Q: The target is an HNH endonuclease from Enterobacteriaceae, possibly just one domain of it.

Target sequence: MKPWHEDVRRYFAEHLIYDESSDSLCWSDGESVTINTDDYGNKTFNIGRYTFYVKYVVWFLYHGYQSNKQIIHRNGNRADTRPKNLMQVRDFKRN

Starting minibinder: SEYEEVARLIEEGNNKGLYKIIKKVQLKMAEEIKKTNKKKGEEIERKVKKAKNLDELMVVHREIVKEAKSGKYKGVGLLILLFFVEMEENQ

Co-folded model of the target and the binder:
């Protein structure tokens, strides 16, 4: 997965808010982000033609960096994007 | 799509076509900005209409990007950033 441009990462950090109790994303003014489901059950949101996976955005907002590994759901529920349910697939050397 | 059209025109070196489509896109962005900040959107619209060439449109582009980064426009602001990031990466 390619890294997001710095301006995009900054926009996420400054203007999206993740609420862990409801497992939801909203804009900083309280407006909800419209969530869709892909063909595999993963939560996504669209910005025009661009699609973002909620699990990757939640990971970034919670941990402070963009995952370069695949993220899977511990309980098998792909709609559950809470950080405690997300884990990275270990198939890369650690640095 | 407008992204595909811009990329094609860049590859062809068609500056007249680029001017036309970028102007069209910037006017649409100004309309979206008006929904949240009418005064700023009208200011941007006037500057886009005044621009006589691609270089002048790129000056307005930078102003639009700065406004988008404010966060006032939520998803539209991100869309504006994504569009211009992709344009820069496709030169």
């Amino acid at each position: 997965m390619k890294p997001w441009h710095e301006d995009v990462r900054r926009y996420f950090a400054e203007h999206l808010i993740y609420d862990e109790s409801s497992d939801s994303l909203c804009w900083s003014d309280g407006e909800s982000v419209t969530i869709n489901t892909d063909d595999y059950g993963n939560k996504t949101f669209n910005i025009g033609r661009y699609t973002f996976y909620v699990k990757y955005v939640v990971w970034f907002l919670y941990h402070g960096y963009q995952s370069n590994k695949q993220i899977i759901h511990r309980n098998g529920n792909r709609a559950d994007t809470r950080p405690k349910n997300l884990m990275q697939v270990r198939d890369f050397k650690r640095n | 799509s407008e992204y595909e059209e811009v990329a094609r025109l860049i590859e062809e070196g068609n500056n007249k076509g680029l001017y036309k489509i970028i102007k069209k896109v910037q006017l649409k962005m100004a309309e979206e900005i008006k929904k949240t900040n009418k005064k700023k959107g009208e200011e941007i619209e006037r500057k886009v209409k005044k621009a006589k060439n691609l270089d002048e449109l790129m000056v307005v582009h930078r102003e639009i990007v700065k406004e988008a980064k404010s966060g006032k426009y939520k998803g539209v602001g991100l869309l504006i950033l994504l569009f211009f990031v992709e344009m820069e990466e496709n030169q």

A: Every structure and binding effect described here is computed rather than measured.

Q: What is the expected binding outcome of mutating the binder's asparagine 37 to aspartate?

A: Probably improved binding, so this variant becomes the running best. Position 37 lies in a loop, and neither side chain makes steady contact with the target. The mutation adds a negative charge, but the contacts do not explain the gain.

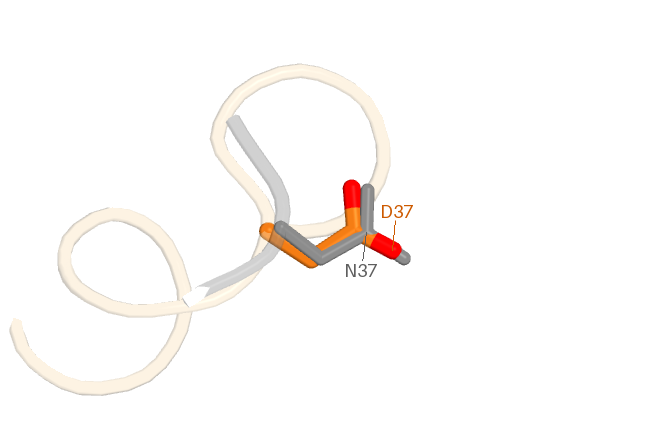
Asparagine 37 to aspartate, with the old side chain gray and the new one orange; target residues, blue in the close-ups, are too distant to appear here. Each close-up shows one of several predicted models, with close polar atoms joined by dashes; only those that persist from model to model count as bonds in the text.

Q: Is the leucine 79 to methionine variant expected to keep, gain or lose binding?

A: Likely to lose a great deal. Leu79, in the binder's fifth helix, rests against the target's Ile47, Gly48 and Tyr50. With methionine, no reliable complex is predicted. Both are hydrophobic, so the site may prefer leucine's compact, branched shape to a longer, more flexible chain.

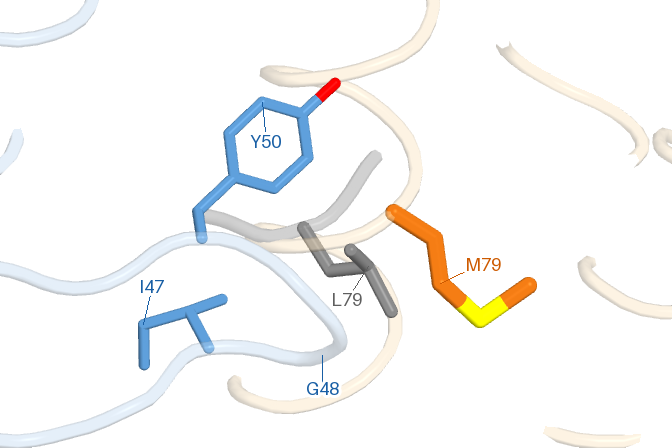
Leucine 79 to methionine, overlaid on the earlier pose beside the target's Ile47, Gly48 and Tyr50.

Q: If I mutate leucine 78 to glutamine, does binding go down?

A: Yes, it is predicted to drop sharply. Leu78, in the same helix, nestles against the target's Tyr11, Phe12 and Ile47, while the variant has no convincing bound arrangement. A polar amide probably suits this greasy patch poorly.

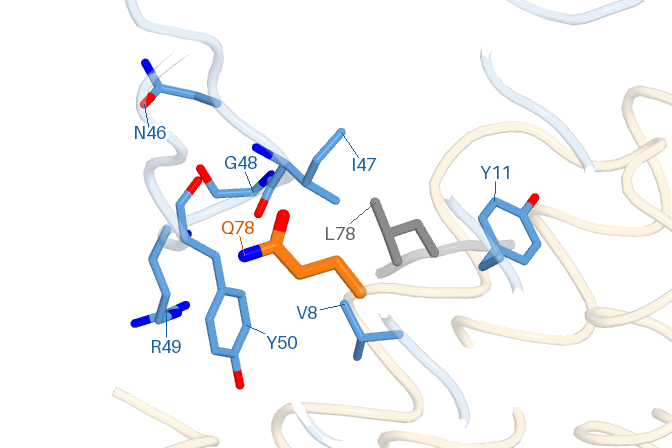
Leucine 78 to glutamine, overlaid on the earlier pose near target residues including Tyr11 and Ile47.

Q: What should I expect from asparagine 15 to aspartate?

A: Probably unchanged binding, and the running best keeps Asn15. This position in the binder's second helix has no lasting contact with the target before or after, which may be why the added charge matters little.

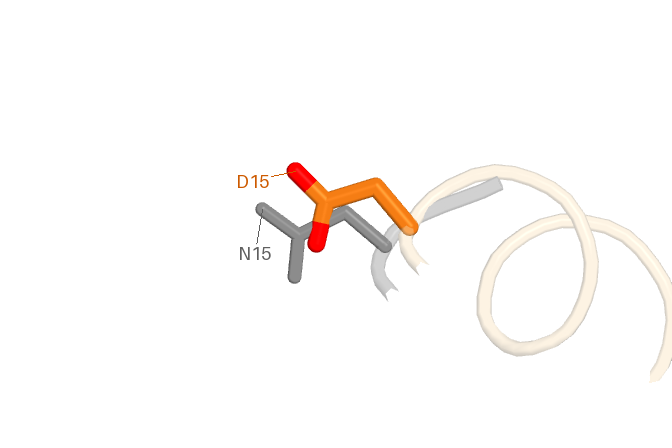
Asparagine 15 to aspartate, with no target residue close enough to draw.

Q: Does the glutamate 89 to threonine variant keep, gain or lose binding?

A: It is likely to lose heavily. Glu89, near the end of the fifth helix, forms a salt bridge with the target's Lys2. Threonine is short and uncharged and makes no steady contact, so the lost charge pair is a plausible cause.

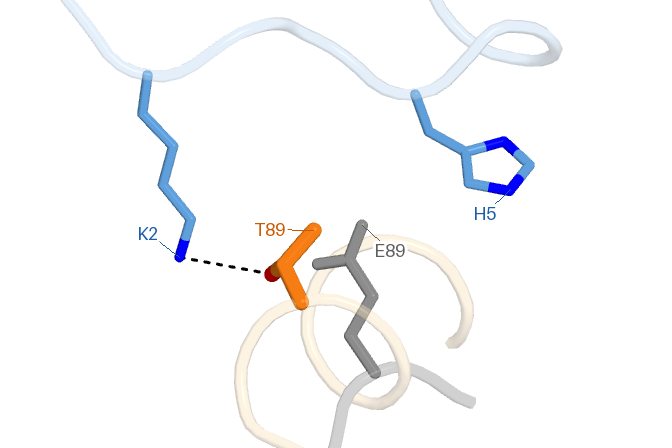
Glutamate 89 to threonine, with the target's Lys2 and His5.

Q: If I change lysine 69 to alanine, does binding fall?

A: Yes, the predicted fall is large. Lys69, in a binder loop, lies against the target's Asp7, forms a salt bridge with it, and makes a backbone hydrogen bond to the target's His15. The variant cannot be placed with confidence, perhaps because alanine has neither lysine's reach nor its charge.

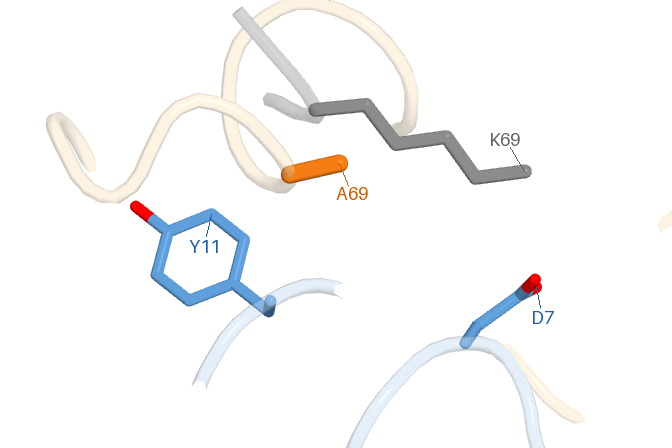
Lysine 69 to alanine, overlaid on the earlier pose beside the target's Asp7 and Tyr11.

Q: What is the expected outcome of glutamate 86 to histidine?

A: Probably much weaker binding. Glu86, in the fifth helix, hydrogen bonds to the target's Tyr50, and with histidine no dependable pose emerges. Histidine can form hydrogen bonds too, but its ring may not reproduce the geometry or charge of a carboxylate.

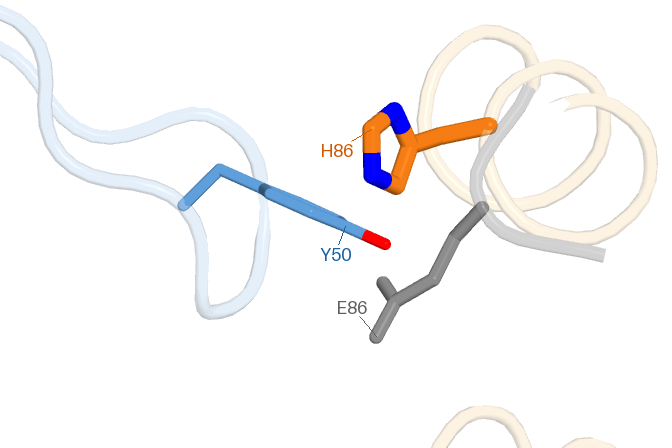
Glutamate 86 to histidine, overlaid on the earlier pose beside the target's Tyr50.

Q: Would lysine 74 to glutamine keep, gain or lose binding?

A: It is likely to lose much of it. Lys74, early in the fifth helix, lies against the target's Trp27, forms salt bridges with its Asp29 and Glu31, and makes a backbone hydrogen bond to its Tyr11. The variant's placement is uncertain. Glutamine is polar but neutral, which suggests this acidic patch needs a positive partner.

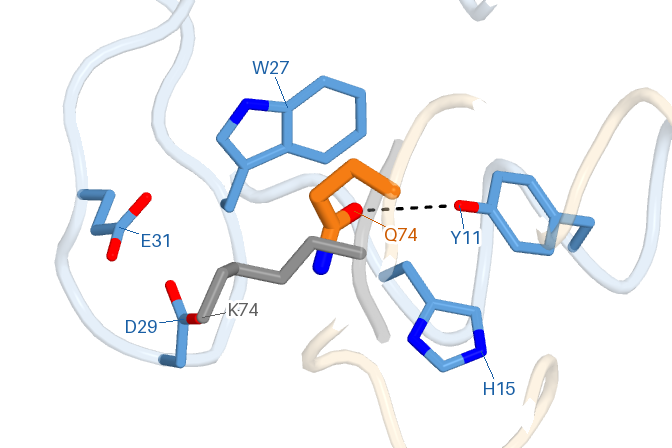
Lysine 74 to glutamine, with the target's Tyr11, His15, Trp27, Asp29 and Glu31.

Q: If I introduce lysine 69 to asparagine, does binding go down?

A: Yes, steeply in the prediction, and no reliable pose is found. Asparagine offers hydrogen bonding but cannot replace the salt bridge to the target's Asp7. Polarity alone appears insufficient here.

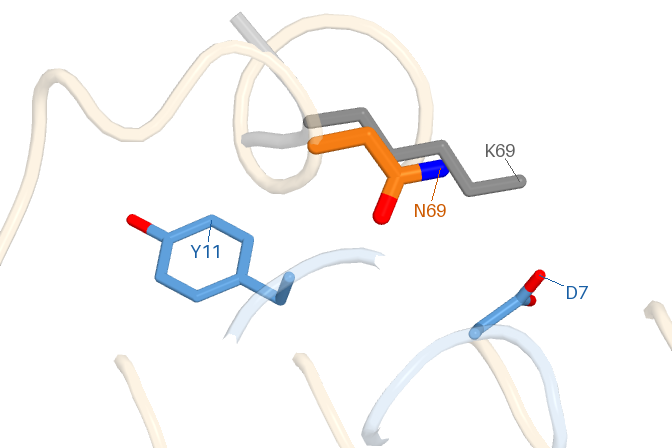
Lysine 69 to asparagine, overlaid on the earlier pose beside the target's Asp7 and Tyr11.

Q: What is the likely effect of leucine 82 to threonine?

A: Probably greatly diminished binding. Leu82, in the fifth helix, fits among the target's Val8, Ile47, Tyr50 and Phe52, whereas the variant yields no trustworthy complex. Threonine presumably underfills this hydrophobic site while bringing a hydroxyl into it.

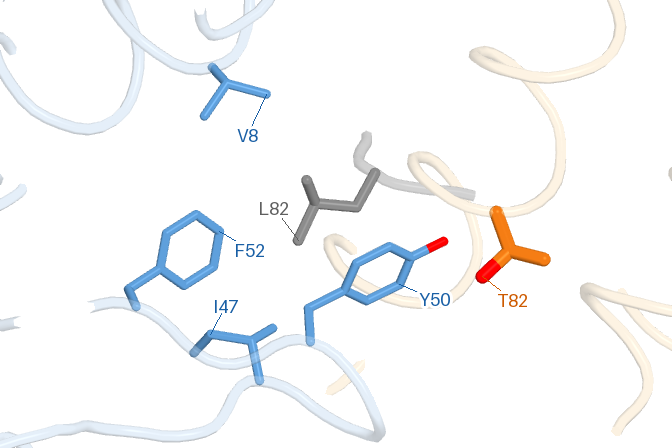
Leucine 82 to threonine, overlaid on the earlier pose among the target's Val8, Ile47, Tyr50 and Phe52.

Q: Is leucine 79 to tyrosine expected to keep, gain or lose binding?

A: Likely to lose it by a wide margin, with no well-defined pose. A bulky ring may not fit where leucine meets the target's Ile47, Gly48 and Tyr50. Together with the methionine variant, this suggests a site particular about shape.

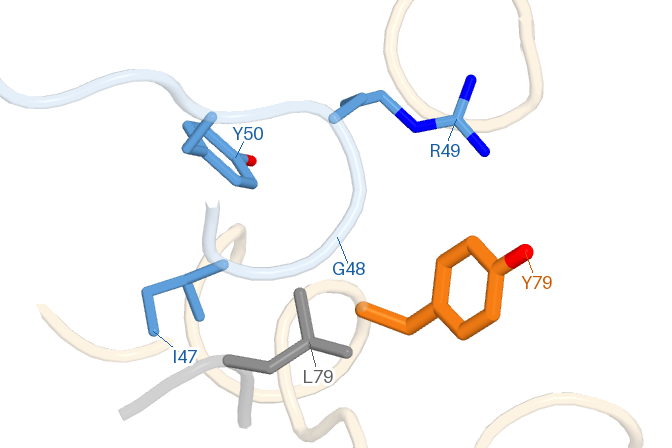
Leucine 79 to tyrosine, overlaid on the earlier pose beside the target's Ile47, Gly48, Arg49 and Tyr50.

Q: If I mutate phenylalanine 83 to arginine, does binding drop?

A: Yes, a large drop is predicted. Phe83, in the fifth helix, only grazes the target's Tyr50, yet the variant has no credible bound pose. So slight a contact hardly explains this, though a charge may disturb the hydrophobic packing nearby.

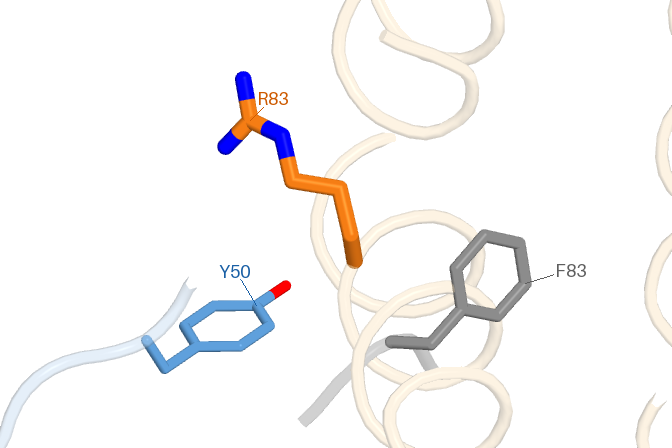
Phenylalanine 83 to arginine, overlaid on the earlier pose beside the target's Tyr50.

Q: What is the expected binding outcome of tyrosine 73 to isoleucine?

A: Probably far weaker binding. Tyr73, in the loop before the fifth helix, just brushes the target's Tyr11, and the isoleucine variant cannot be positioned reliably. The contacts leave this unexplained; the ring might help shape the binder's own loop.

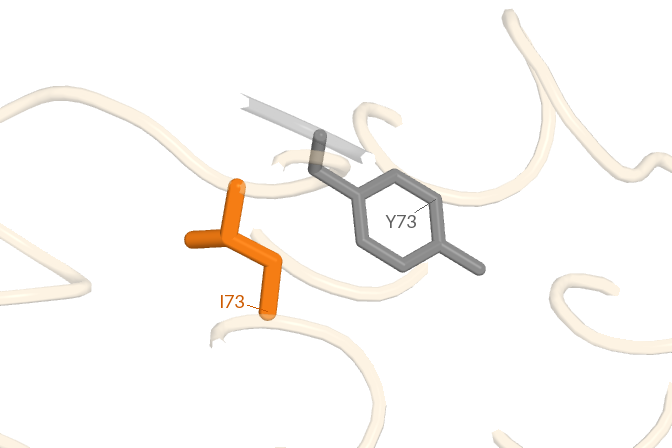
Tyrosine 73 to isoleucine, overlaid on the earlier pose with no target residue close enough to draw.

Q: Does lysine 69 to tyrosine keep, gain or lose binding?

A: It is likely to lose substantially, leaving no convincing pose. Tyrosine has length, but no positive charge for the target's Asp7. Small, polar and aromatic replacements all fare alike, pointing to charge as the missing feature.

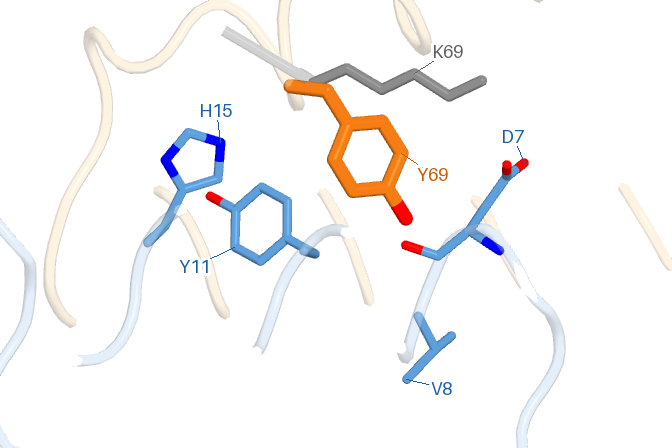
Lysine 69 to tyrosine, overlaid on the earlier pose near the target's Asp7, Val8, Tyr11 and His15.

Q: If I introduce glycine 71 to proline, does binding go down?

A: No, it is predicted to rise greatly, and this variant, which retains Asp37, becomes the running best. Gly71, in the loop, only skims the target's Tyr11 and His15, whereas proline presses against its Asp29. Proline restricts the backbone and may steady the loop in a useful shape.

The interface also rearranges. In the binder's first helix, Tyr3 gains a hydrogen bond to the backbone of the target's Gly48, and Ile10 and Glu11 settle against the target's Arg49. The binder's Leu79 leaves the target's Gly48, and Lys69 gives up its bonds to the target's Asp7 and His15, pairing with its Glu14 instead.

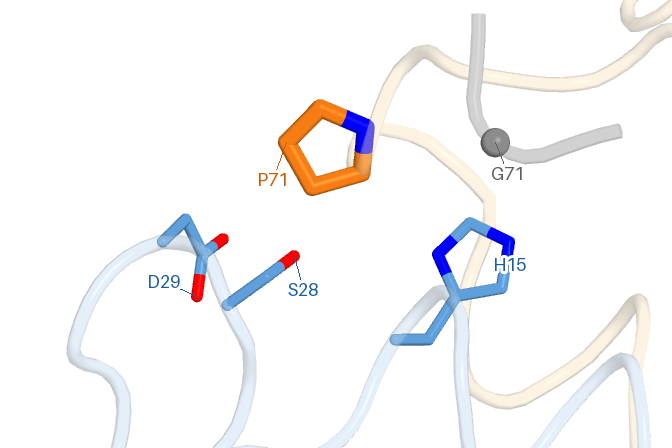
Glycine 71 to proline, with the old binder overlaid on the new pose beside the target's His15, Ser28 and Asp29.

Q: What is the expected outcome of phenylalanine 83 to methionine?

A: Probably unchanged binding, so Phe83 stays. Both side chains touch the target's Tyr50 only lightly. Given the arginine result, hydrophobicity may matter more than a ring, although that comparison predates Pro71.

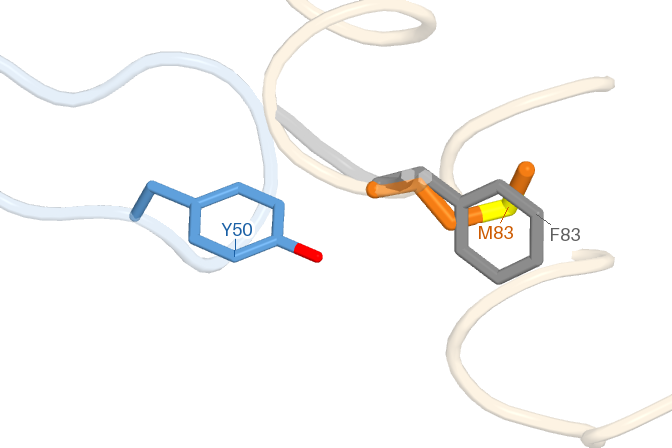
Phenylalanine 83 to methionine, with the target's Tyr50.

Q: Is isoleucine 10 to glutamate expected to keep, gain or lose binding?

A: Likely to lose a lot. The binder's Ile10 leans on the target's Arg49, but glutamate, despite its complementary charge, makes no steady contact. The binder also loses Tyr3's bond to the target's Gly48, Glu11's packing against Arg49 and Arg62's salt bridge to Asp7, while its Lys69 returns to the target's Asp7 and His15. Nonpolar packing at position 10 seems to support the newer arrangement.

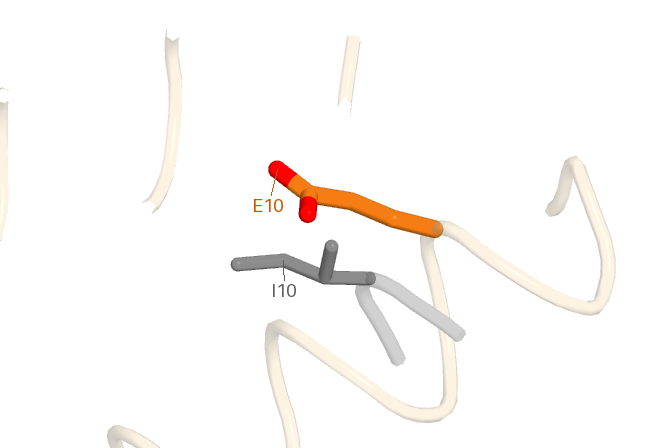
Isoleucine 10 to glutamate, with the old binder overlaid on the new pose and no target residue close enough to draw.

Q: If I change lysine 69 to isoleucine, does binding go down?

A: Yes, it is predicted to drop. Isoleucine trades the salt bridge with the target's Glu14 for packing against its Tyr11 and His15, and the binder's Ala68 loses a backbone hydrogen bond to that histidine. The new packing apparently does not compensate, consistent with a preference for positive charge.

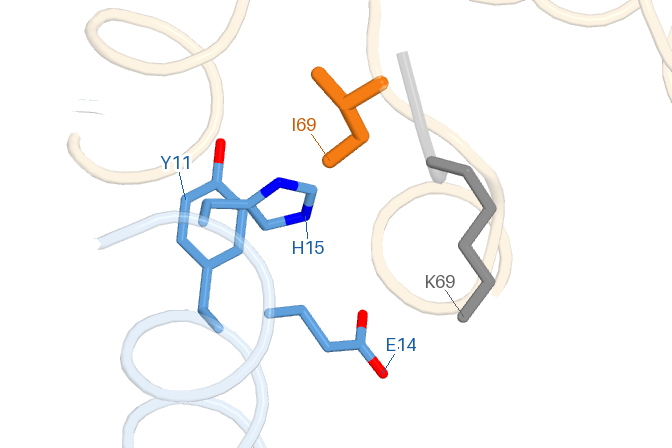
Lysine 69 to isoleucine, with the target's Tyr11, Glu14 and His15.

Q: Which design is best overall?

A: The one combining asparagine 37 to aspartate with glycine 71 to proline. It has a confidently modelled interface and is predicted to bind far better than the starting design.

Final sequence: SEYEEVARLIEEGNNKGLYKIIKKVQLKMAEEIKKTDKKKGEEIERKVKKAKNLDELMVVHREIVKEAKSPKYKGVGLLILLFFVEMEENQ

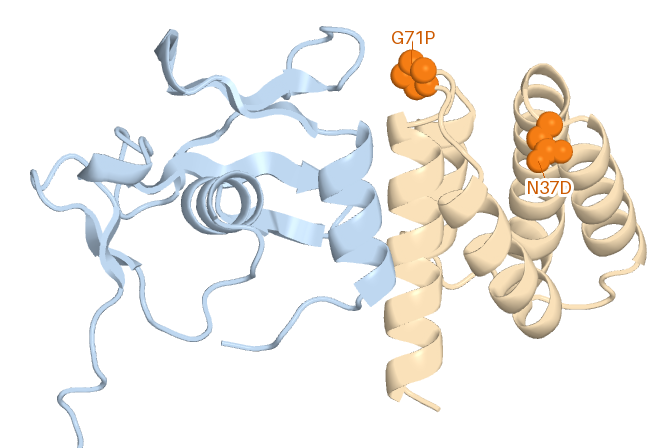
The final complex, with the target pale blue, the binder pale orange and the side chains that differ from the start as orange spheres.

Q: What does this target want from a binder?

A: The predictions favor leucines at binder positions 78, 79 and 82, covering the hydrophobic surface around the target's Tyr11, Phe12, Ile47, Tyr50 and Phe52. Around that core they favor matched charges: the binder's Lys74 with the target's Asp29 and Glu31, Lys69 with Glu14, Glu89 with Lys2, and Glu86 with Arg49, alongside its hydrogen bond to Tyr50.

In the binder, they also favor Pro71 and Tyr73 in the loop, nonpolar side chains at 10 and 83, and, for unclear reasons, Asp37. They disfavor polar residues at 78 and 82, longer or bulkier ones at 79, removing the charge at 69, 74, 86 or 89, and introducing glutamate at 10 or arginine at 83.